Tuning a nanobody against a phage connector protein

Our target was a phage gp6-like head-tail connector protein, or possibly one domain of it. The site was a largely helical surface, with aromatic and aliphatic side chains flanked by acidic ones. Every structure and binding outcome here was computed, and none was measured.

The target sequence was: MKRTKSMIYKETSKSIDLFLYATSDDDLYRRMITPIIENLRKKAIKGAYDKEKAVDAYYYIATEASKNYNKDFGYSFSVSDRFSAAVDMEEYYREDEVFL

The starting binder, a nanobody, was: QVQLVESGGGLVQAGASLRLSCAASGSTFNSKNVIMGWYRQAPGKQRELVAAIRSRKDRTNYADSVKGRFTISRDRAKNMVYLQMNSLKPEDTAVYYCNFLQLKGGKPNNSWGQGTQVTVSS

Structure prediction before any mutation:
Amino acid sequence: MKRTKSMIYKETSKSIDLFLYATSDDDLYRRMITPIIENLRKKAIKGAYDKEKAVDAYYYIATEASKNYNKDFGYSFSVSDRFSAAVDMEEYYREDEVFL
Amino acid sequence: QVQLVESGGGLVQAGASLRLSCAASGSTFNSKNVIMGWYRQAPGKQRELVAAIRSRKDRTNYADSVKGRFTISRDRAKNMVYLQMNSLKPEDTAVYYCNFLQLKGGKPNNSWGQGTQVTVSS
Repeated sequence: MKRTKSMIYKETSKSIDLFLYATSDDDLYRRMITPIIENLRKKAIKGAYDKEKAVDAYYYIATEASKNYNKDFGYSFSVSDRFSAAVDMEEYYREDEVFL
Repeated sequence: QVQLVESGGGLVQAGASLRLSCAASGSTFNSKNVIMGWYRQAPGKQRELVAAIRSRKDRTNYADSVKGRFTISRDRAKNMVYLQMNSLKPEDTAVYYCNFLQLKGGKPNNSWGQGTQVTVSS
């Protein structure tokens, strides 16, 4: 993923709301999050876990969640909020007791 | 599965304070990766996140509209989360919901309370 200047971590109520929305969505979890977690787990086992690339993968998920949120609620999240949610997702799933 | 029960809502005058409580029961709270929050929803409005607290280091975050007036806290021993609401305004009128997100075994466990009404008259 190409990083822009807007991709700076800043925890806000909006970024946390998106994070909670994305991680609570059953369809998104089954379709997109589970395959990403499985791939990242394999990389971690091989000592090849790249946090920046992991955040990039979660950024695409946060962007998809933002589109769904917009359909439900009419709000569009900024690049900064989506990036911040992705950073939070990376930490959240990497720190799951069953990740490794 | 975690069950959440909110309490502490009511009708108050502008400028007053209220303390909301959220009692959590059920499965274990001992996960490192627990986030608890308060949302609110006024009639005809979109729900919004008011405050959140993460289990790691008790990090807190607030909506801009409540910063400096509201404080989220937790009591780990009692499995309680609190929202201290000071300097209440009519625009704070809403149903307040407690939310709990816990990662266990890969899939997040997301739980919501049934809500408690807060009404602030001018």

Residues were numbered sequentially along each chain, without an antibody numbering scheme. All replacements were in the binder.

We began with R56K in CDR2. Versus the starting design, this variant was predicted to be the stronger binder, and it was kept. Arginine had formed a salt bridge with the target's E95, whereas lysine reached both E91 and E95, and the binder's R54 gave up its bridge to E91. The shorter side chain perhaps sat better between the glutamates.

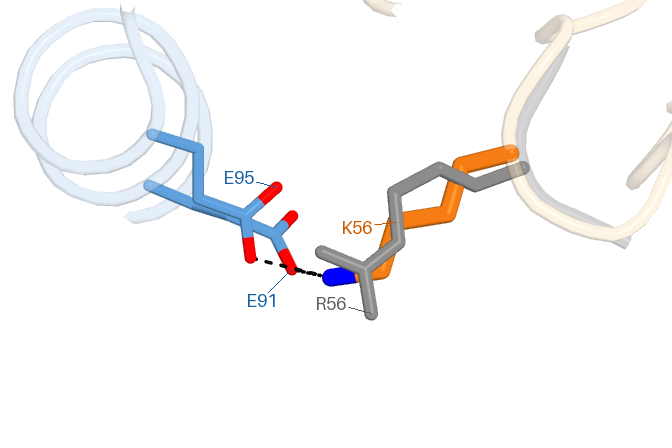
R56K beside the target's E91 and E95, with the old side chain gray, the new one orange and target residues blue. Here and below, any dashes link polar atoms that lie close in one sampled model; only those that persist from model to model count as bonds in the text.

In round two, L103T in CDR3 rendered the binder stickier in the model, and it was carried forward. Leucine had rested against the target's Y92, Y93 and D96. Threonine stayed against the tyrosines, and its hydroxyl allowed new hydrogen bonds to Y92 and D96. These may have outweighed the loss of contact between the binder's Y39 and the target's D17 and L20.

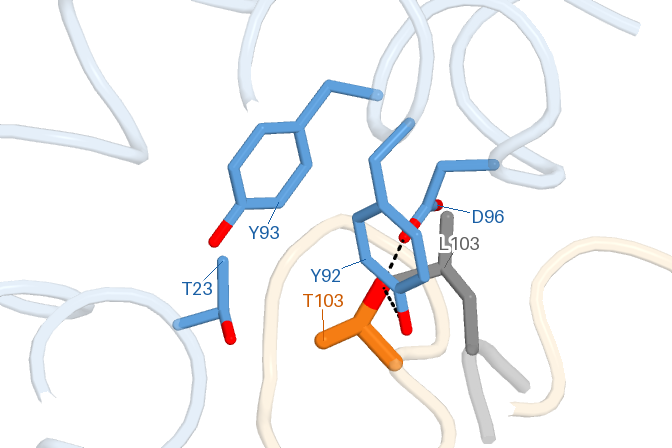
L103T with the target's Y92, Y93 and D96.

Next came P108Q in CDR3, which left predicted affinity far lower and was dropped. Proline had lain against the target's S24 and Y29. Glutamine added hydrogen bonds to the target's D26 and T23 backbone, but the binder's N33 and T103 lost theirs to the target's D96. Proline restricts the backbone, so its ring may have been holding the loop in shape.

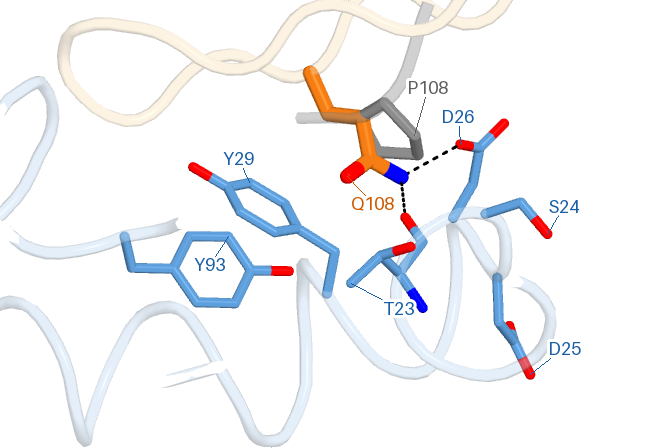
P108Q with the target's T23, S24, D26 and Y29.

With L101W and K107R together in CDR3, the binder was expected to bind more tightly, and both were kept. Leucine had touched the target's T23 and S24. The larger tryptophan spread across F19, L20, T23 and Y92 and hydrogen-bonded to T23, while arginine, like lysine, leaned on the target's Y29. Better coverage of the hydrophobic patch was a plausible explanation, though neither replacement was tested alone.

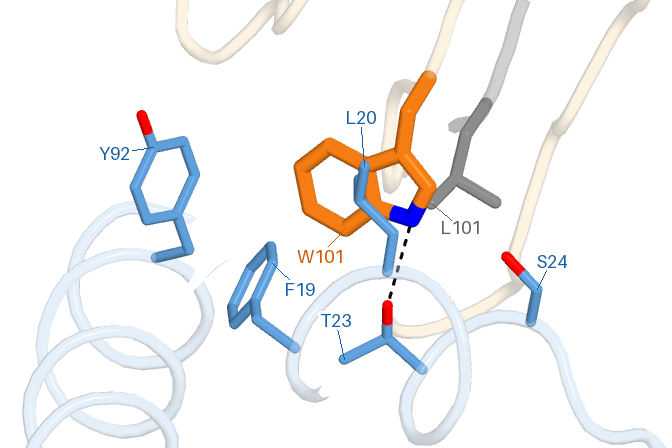
L101W with the target's F19, L20, T23 and Y92.

Round five paired N33Y in CDR1 with N61K in CDR2. The predicted interface was far less stable, and the pair was discarded. The binder's N33 had touched the target's Y92, while N61 had hydrogen-bonded to the backbone of the target's E11 and S13. The variant could not be placed on the target reliably, so there were no new contacts to interpret, and neither replacement could be singled out.

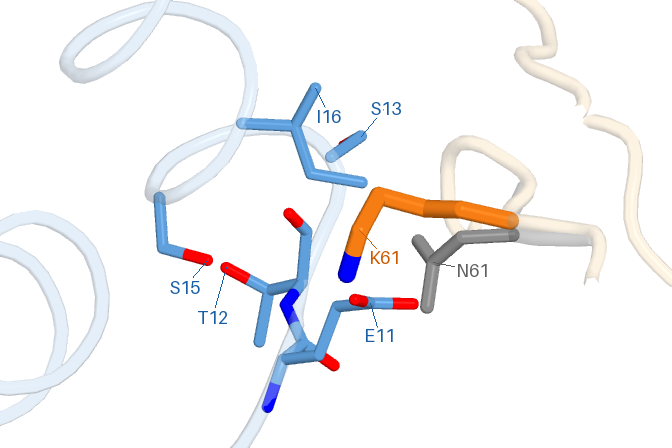
N61K laid onto the earlier design's pose, near the target's E11, S13 and I16.

Round six combined S55N and D58G in CDR2 with T103L. Versus the best design so far, this was predicted to be the stronger binder, and all three were carried forward. Binder positions 55 and 58 made no lasting target contact before or after. Leucine traded threonine's hydrogen bond to the target's D96 for close contact with Y92, Y93 and D96. Elsewhere, the binder's R47 met the target's F73. Since round two had favored threonine, either the context had changed or the CDR2 replacements helped indirectly, perhaps by removing negative charge near an acidic target.

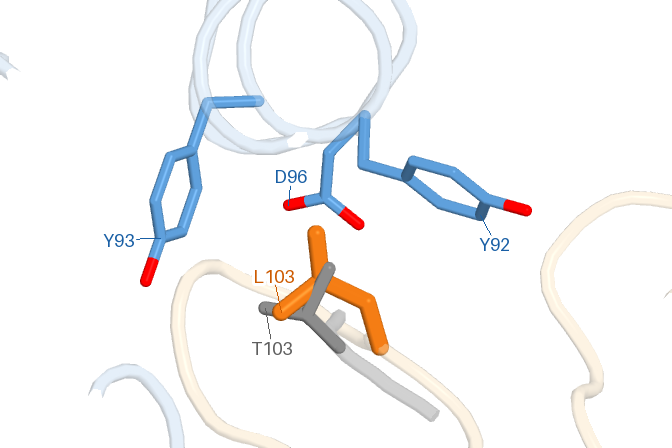
T103L with the target's Y92, Y93 and D96.

P108S then rendered the binder much less sticky in the model, and proline stayed. Where proline had rested on the target's T23 and S24, serine formed hydrogen bonds to L20, T23 and S24. However, the binder's I35 lost contact with the target's F19 and Y92, and R47 left the target's F73. As with glutamine, added hydrogen bonds apparently could not make up for the ring.

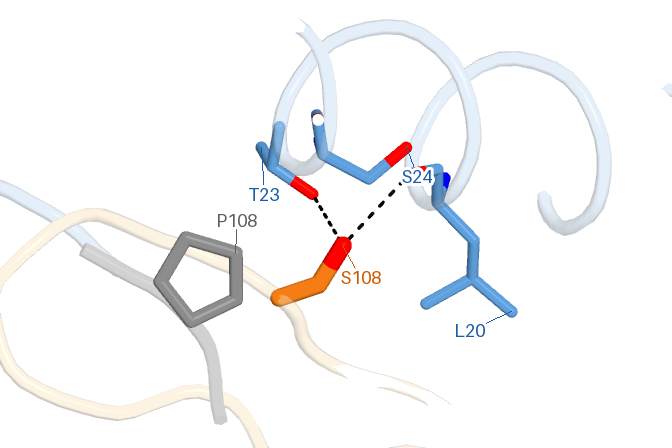
P108S with the target's L20, T23 and S24.

Round eight made W101L, K104E and R107K in CDR3. They left predicted affinity far lower and were not kept. Leucine touched the target's L20 and Y92 but lacked tryptophan's reach to F19 and T23. Lysine at binder position 107 lost arginine's salt bridge to the target's D26, and glutamate made no lasting contact where K104 had grazed the target's D96 and E97. Reduced burial and less favorable charge could both have contributed.

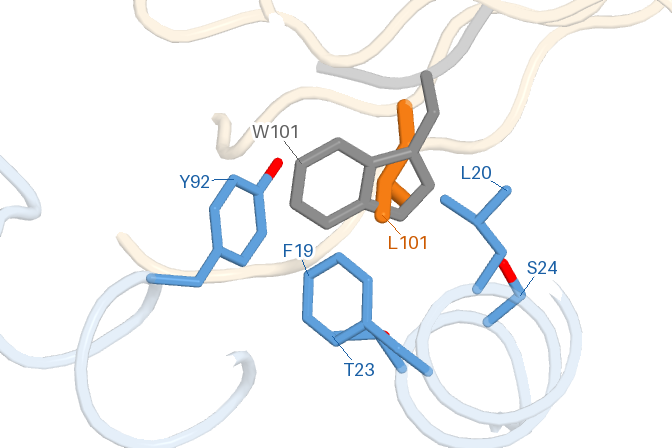
W101L with the target's F19, L20, T23 and Y92.

With I35V in CDR1, N61H in CDR2 and N110F in CDR3, the binder was expected to bind more loosely, and the set was dropped. Valine fell short of the target's F19, which isoleucine had reached. Histidine lost the hydrogen bond to the target's E11 backbone but bonded to S13. Phenylalanine exchanged a hydrogen bond to the target's S24 for contact with L20 and S24. With gains and losses mixed, the contacts identified no single cause.

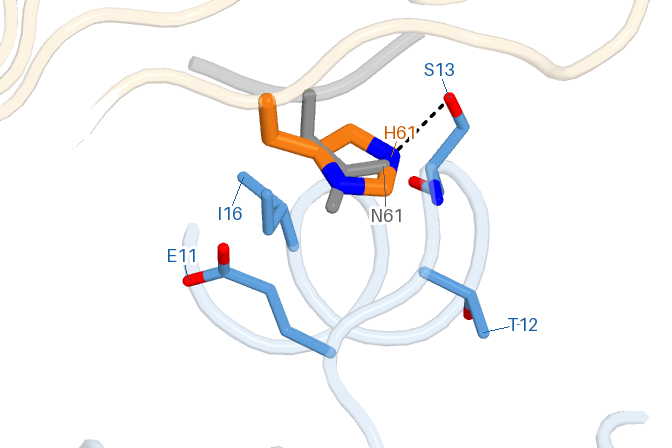
N61H with the target's E11, T12, S13 and I16.

After N61A, L103N and N110D, the modelled interface was far less stable, so none was retained. Alanine still touched the target's E11 but lost the backbone hydrogen bond and the contact with I16. Asparagine at binder position 103 gave up leucine's fit against the target's Y92, Y93 and D96, making only a backbone hydrogen bond to Y92. Aspartate lost the bond to the target's S24. The interface had thinned at every replaced position, which plausibly explained the decline.

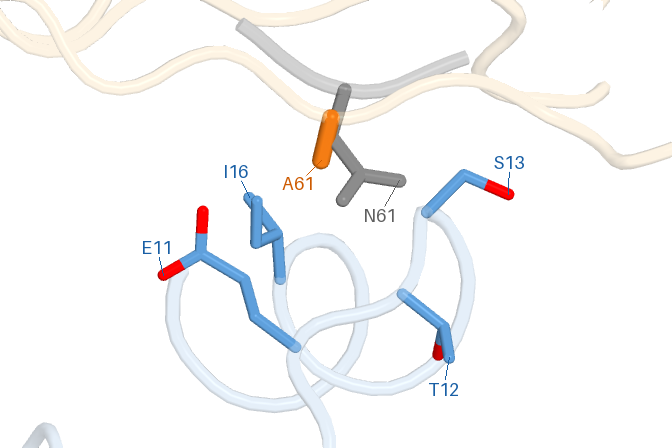
N61A with the target's E11, T12, S13 and I16.

Round eleven tried L103K, G105N and P108L in CDR3. Versus the best design so far, this was predicted to be a much weaker binder, and it was set aside. The binder shifted on the target. Lysine left the Y92 patch for salt bridges with the target's D25 and D72, asparagine lost glycine's backbone bonds to the target's D96 and E97, and leucine lay against the target's D72 and F73 instead of T23 and S24. The loop seemed to have lost its original footing.

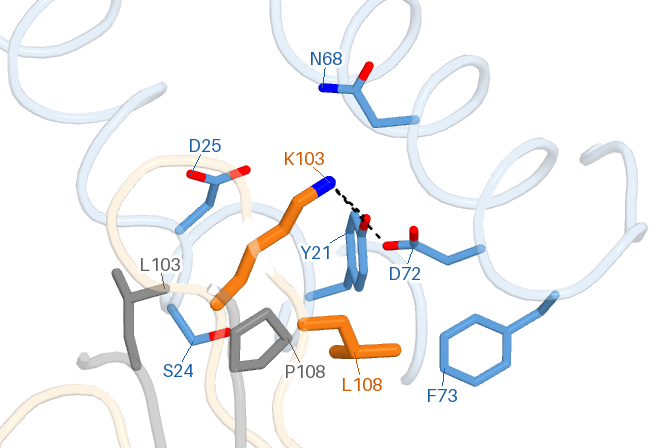
L103K and P108L near the target's Y21, D25, D72 and F73, with the old binder laid onto the new pose.

I35S, L103I and N110R together rendered the binder far less sticky in the model, and were dropped. The pose shifted here too. Isoleucine at binder position 103 preserved leucine's contacts, and arginine hydrogen-bonded to the backbone of the target's S24, the residue asparagine had bonded. Serine, though, only grazed the target's F19, L20 and Y92. A small polar residue facing that hydrophobic patch was the likeliest problem, although it was not isolated.

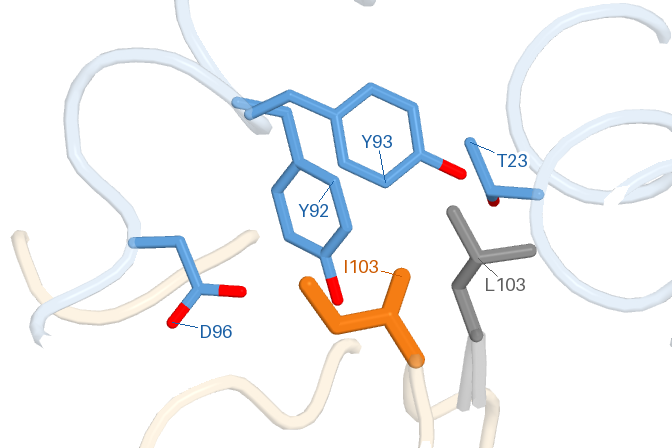
L103I with the target's Y92, Y93 and D96, with the old binder laid onto the new pose.

Round thirteen brought R54P in CDR2, with N99R and L103N in CDR3. Predicted affinity was far lower, and they were not kept. Proline erased the binder's R54 salt bridges to the target's E11 and D88 and its hydrogen bond to Y92. Asparagine at binder position 103 held the target's Y92 but lost Y93 and D96. The new R99 pressed on the target's L20, which N99 had only brushed, and bonded to S24, apparently too little compensation.

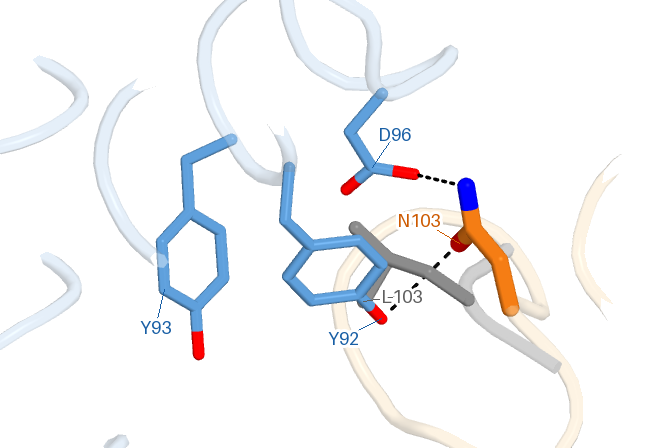
L103N with the target's Y92, Y93 and D96.

With G105Y in CDR3, the binder was expected to bind about as before, so glycine stayed. Glycine's backbone had hydrogen-bonded to the target's D96 and E97. Tyrosine kept the backbone bond to D96 and both touched and bonded to E97, suggesting that there was room for a ring but little to gain from it.

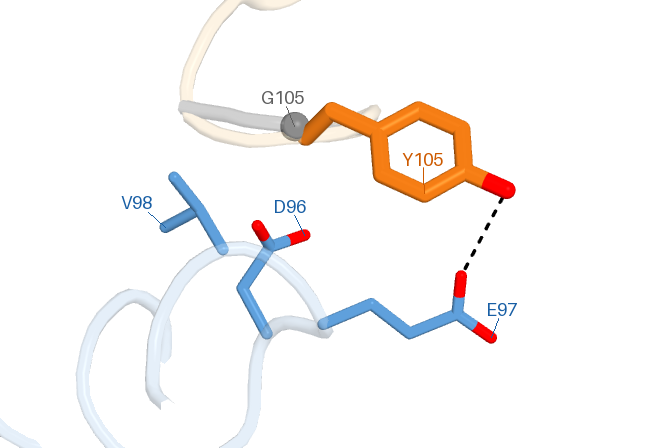
G105Y with the target's D96, E97 and V98.

After G106W next door, the modelled interface was about as stable as before, and it was not adopted. Tryptophan kept glycine's backbone bond to the target's D96 and reached I37, R41, Y93, V98 and F99. Meanwhile the binder's L103 lost the target's D96, and G105 lost its bond to the target's E97, perhaps offsetting the extra burial.

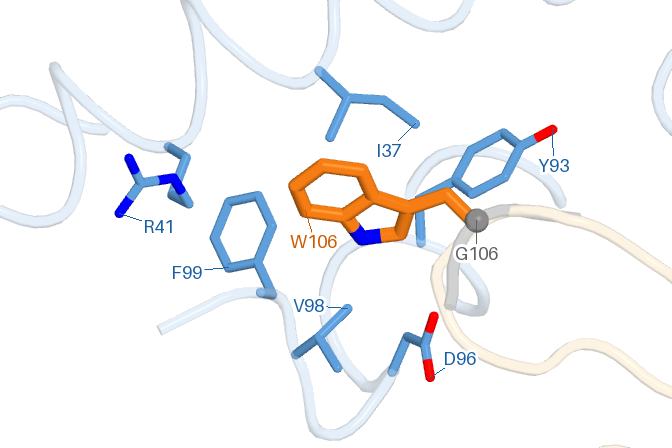
G106W with the target's I37, R41, Y93, D96, V98 and F99.

Round sixteen tried A52N in CDR2. Versus the best design so far, it was predicted to be the weaker binder, and alanine stayed. Both residues touched the target's I16, but with asparagine the binder's N61 lost its bond to the target's E11 backbone, and Y39 and R47 lost close contact with the target's D17 and F73. A larger, polar group against I16 may have nudged the binder out of place.

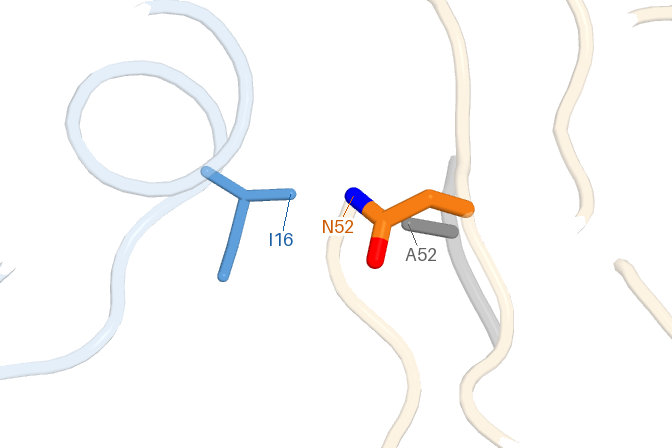
A52N with the target's I16.

The best design overall came from round six and carried S55N, R56K, D58G, L101W and K107R, with L103 restored. It was predicted to bind far better than the start, with a confidently modelled interface.

Its sequence was: QVQLVESGGGLVQAGASLRLSCAASGSTFNSKNVIMGWYRQAPGKQRELVAAIRNKKGRTNYADSVKGRFTISRDRAKNMVYLQMNSLKPEDTAVYYCNFWQLKGGRPNNSWGQGTQVTVSS

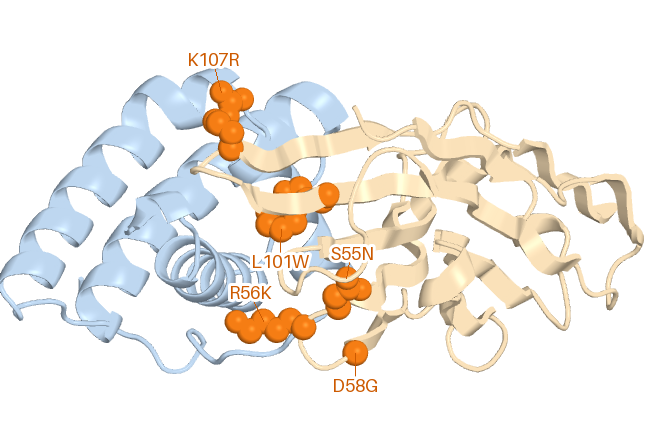
The whole final complex, with the target pale blue, the binder pale orange and side chains differing from the start as orange spheres.

So what did this target want? The predictions favored hydrophobic cover for its F19, L20 and Y92, supplied by the binder's I35 and W101, with L103 against the target's Y92 and Y93, where threonine had also served. They favored positive charge at the acidic rim: the binder's R54 facing E11 and D88, K56 facing E91 and E95, R59 facing E11, and R107 facing D26. They also favored proline at binder position 108, a small alanine at 52, and hydrogen-bonding asparagines at 61 and 110, although those asparagines were only changed in combinations.

Extra bulk at binder positions 105 or 106 brought no clear predicted gain. The things to avoid were trading P108 for hydrogen bonds, putting a larger polar group at 52 and, less certainly, shrinking the hydrophobic side chains or removing the positive charges.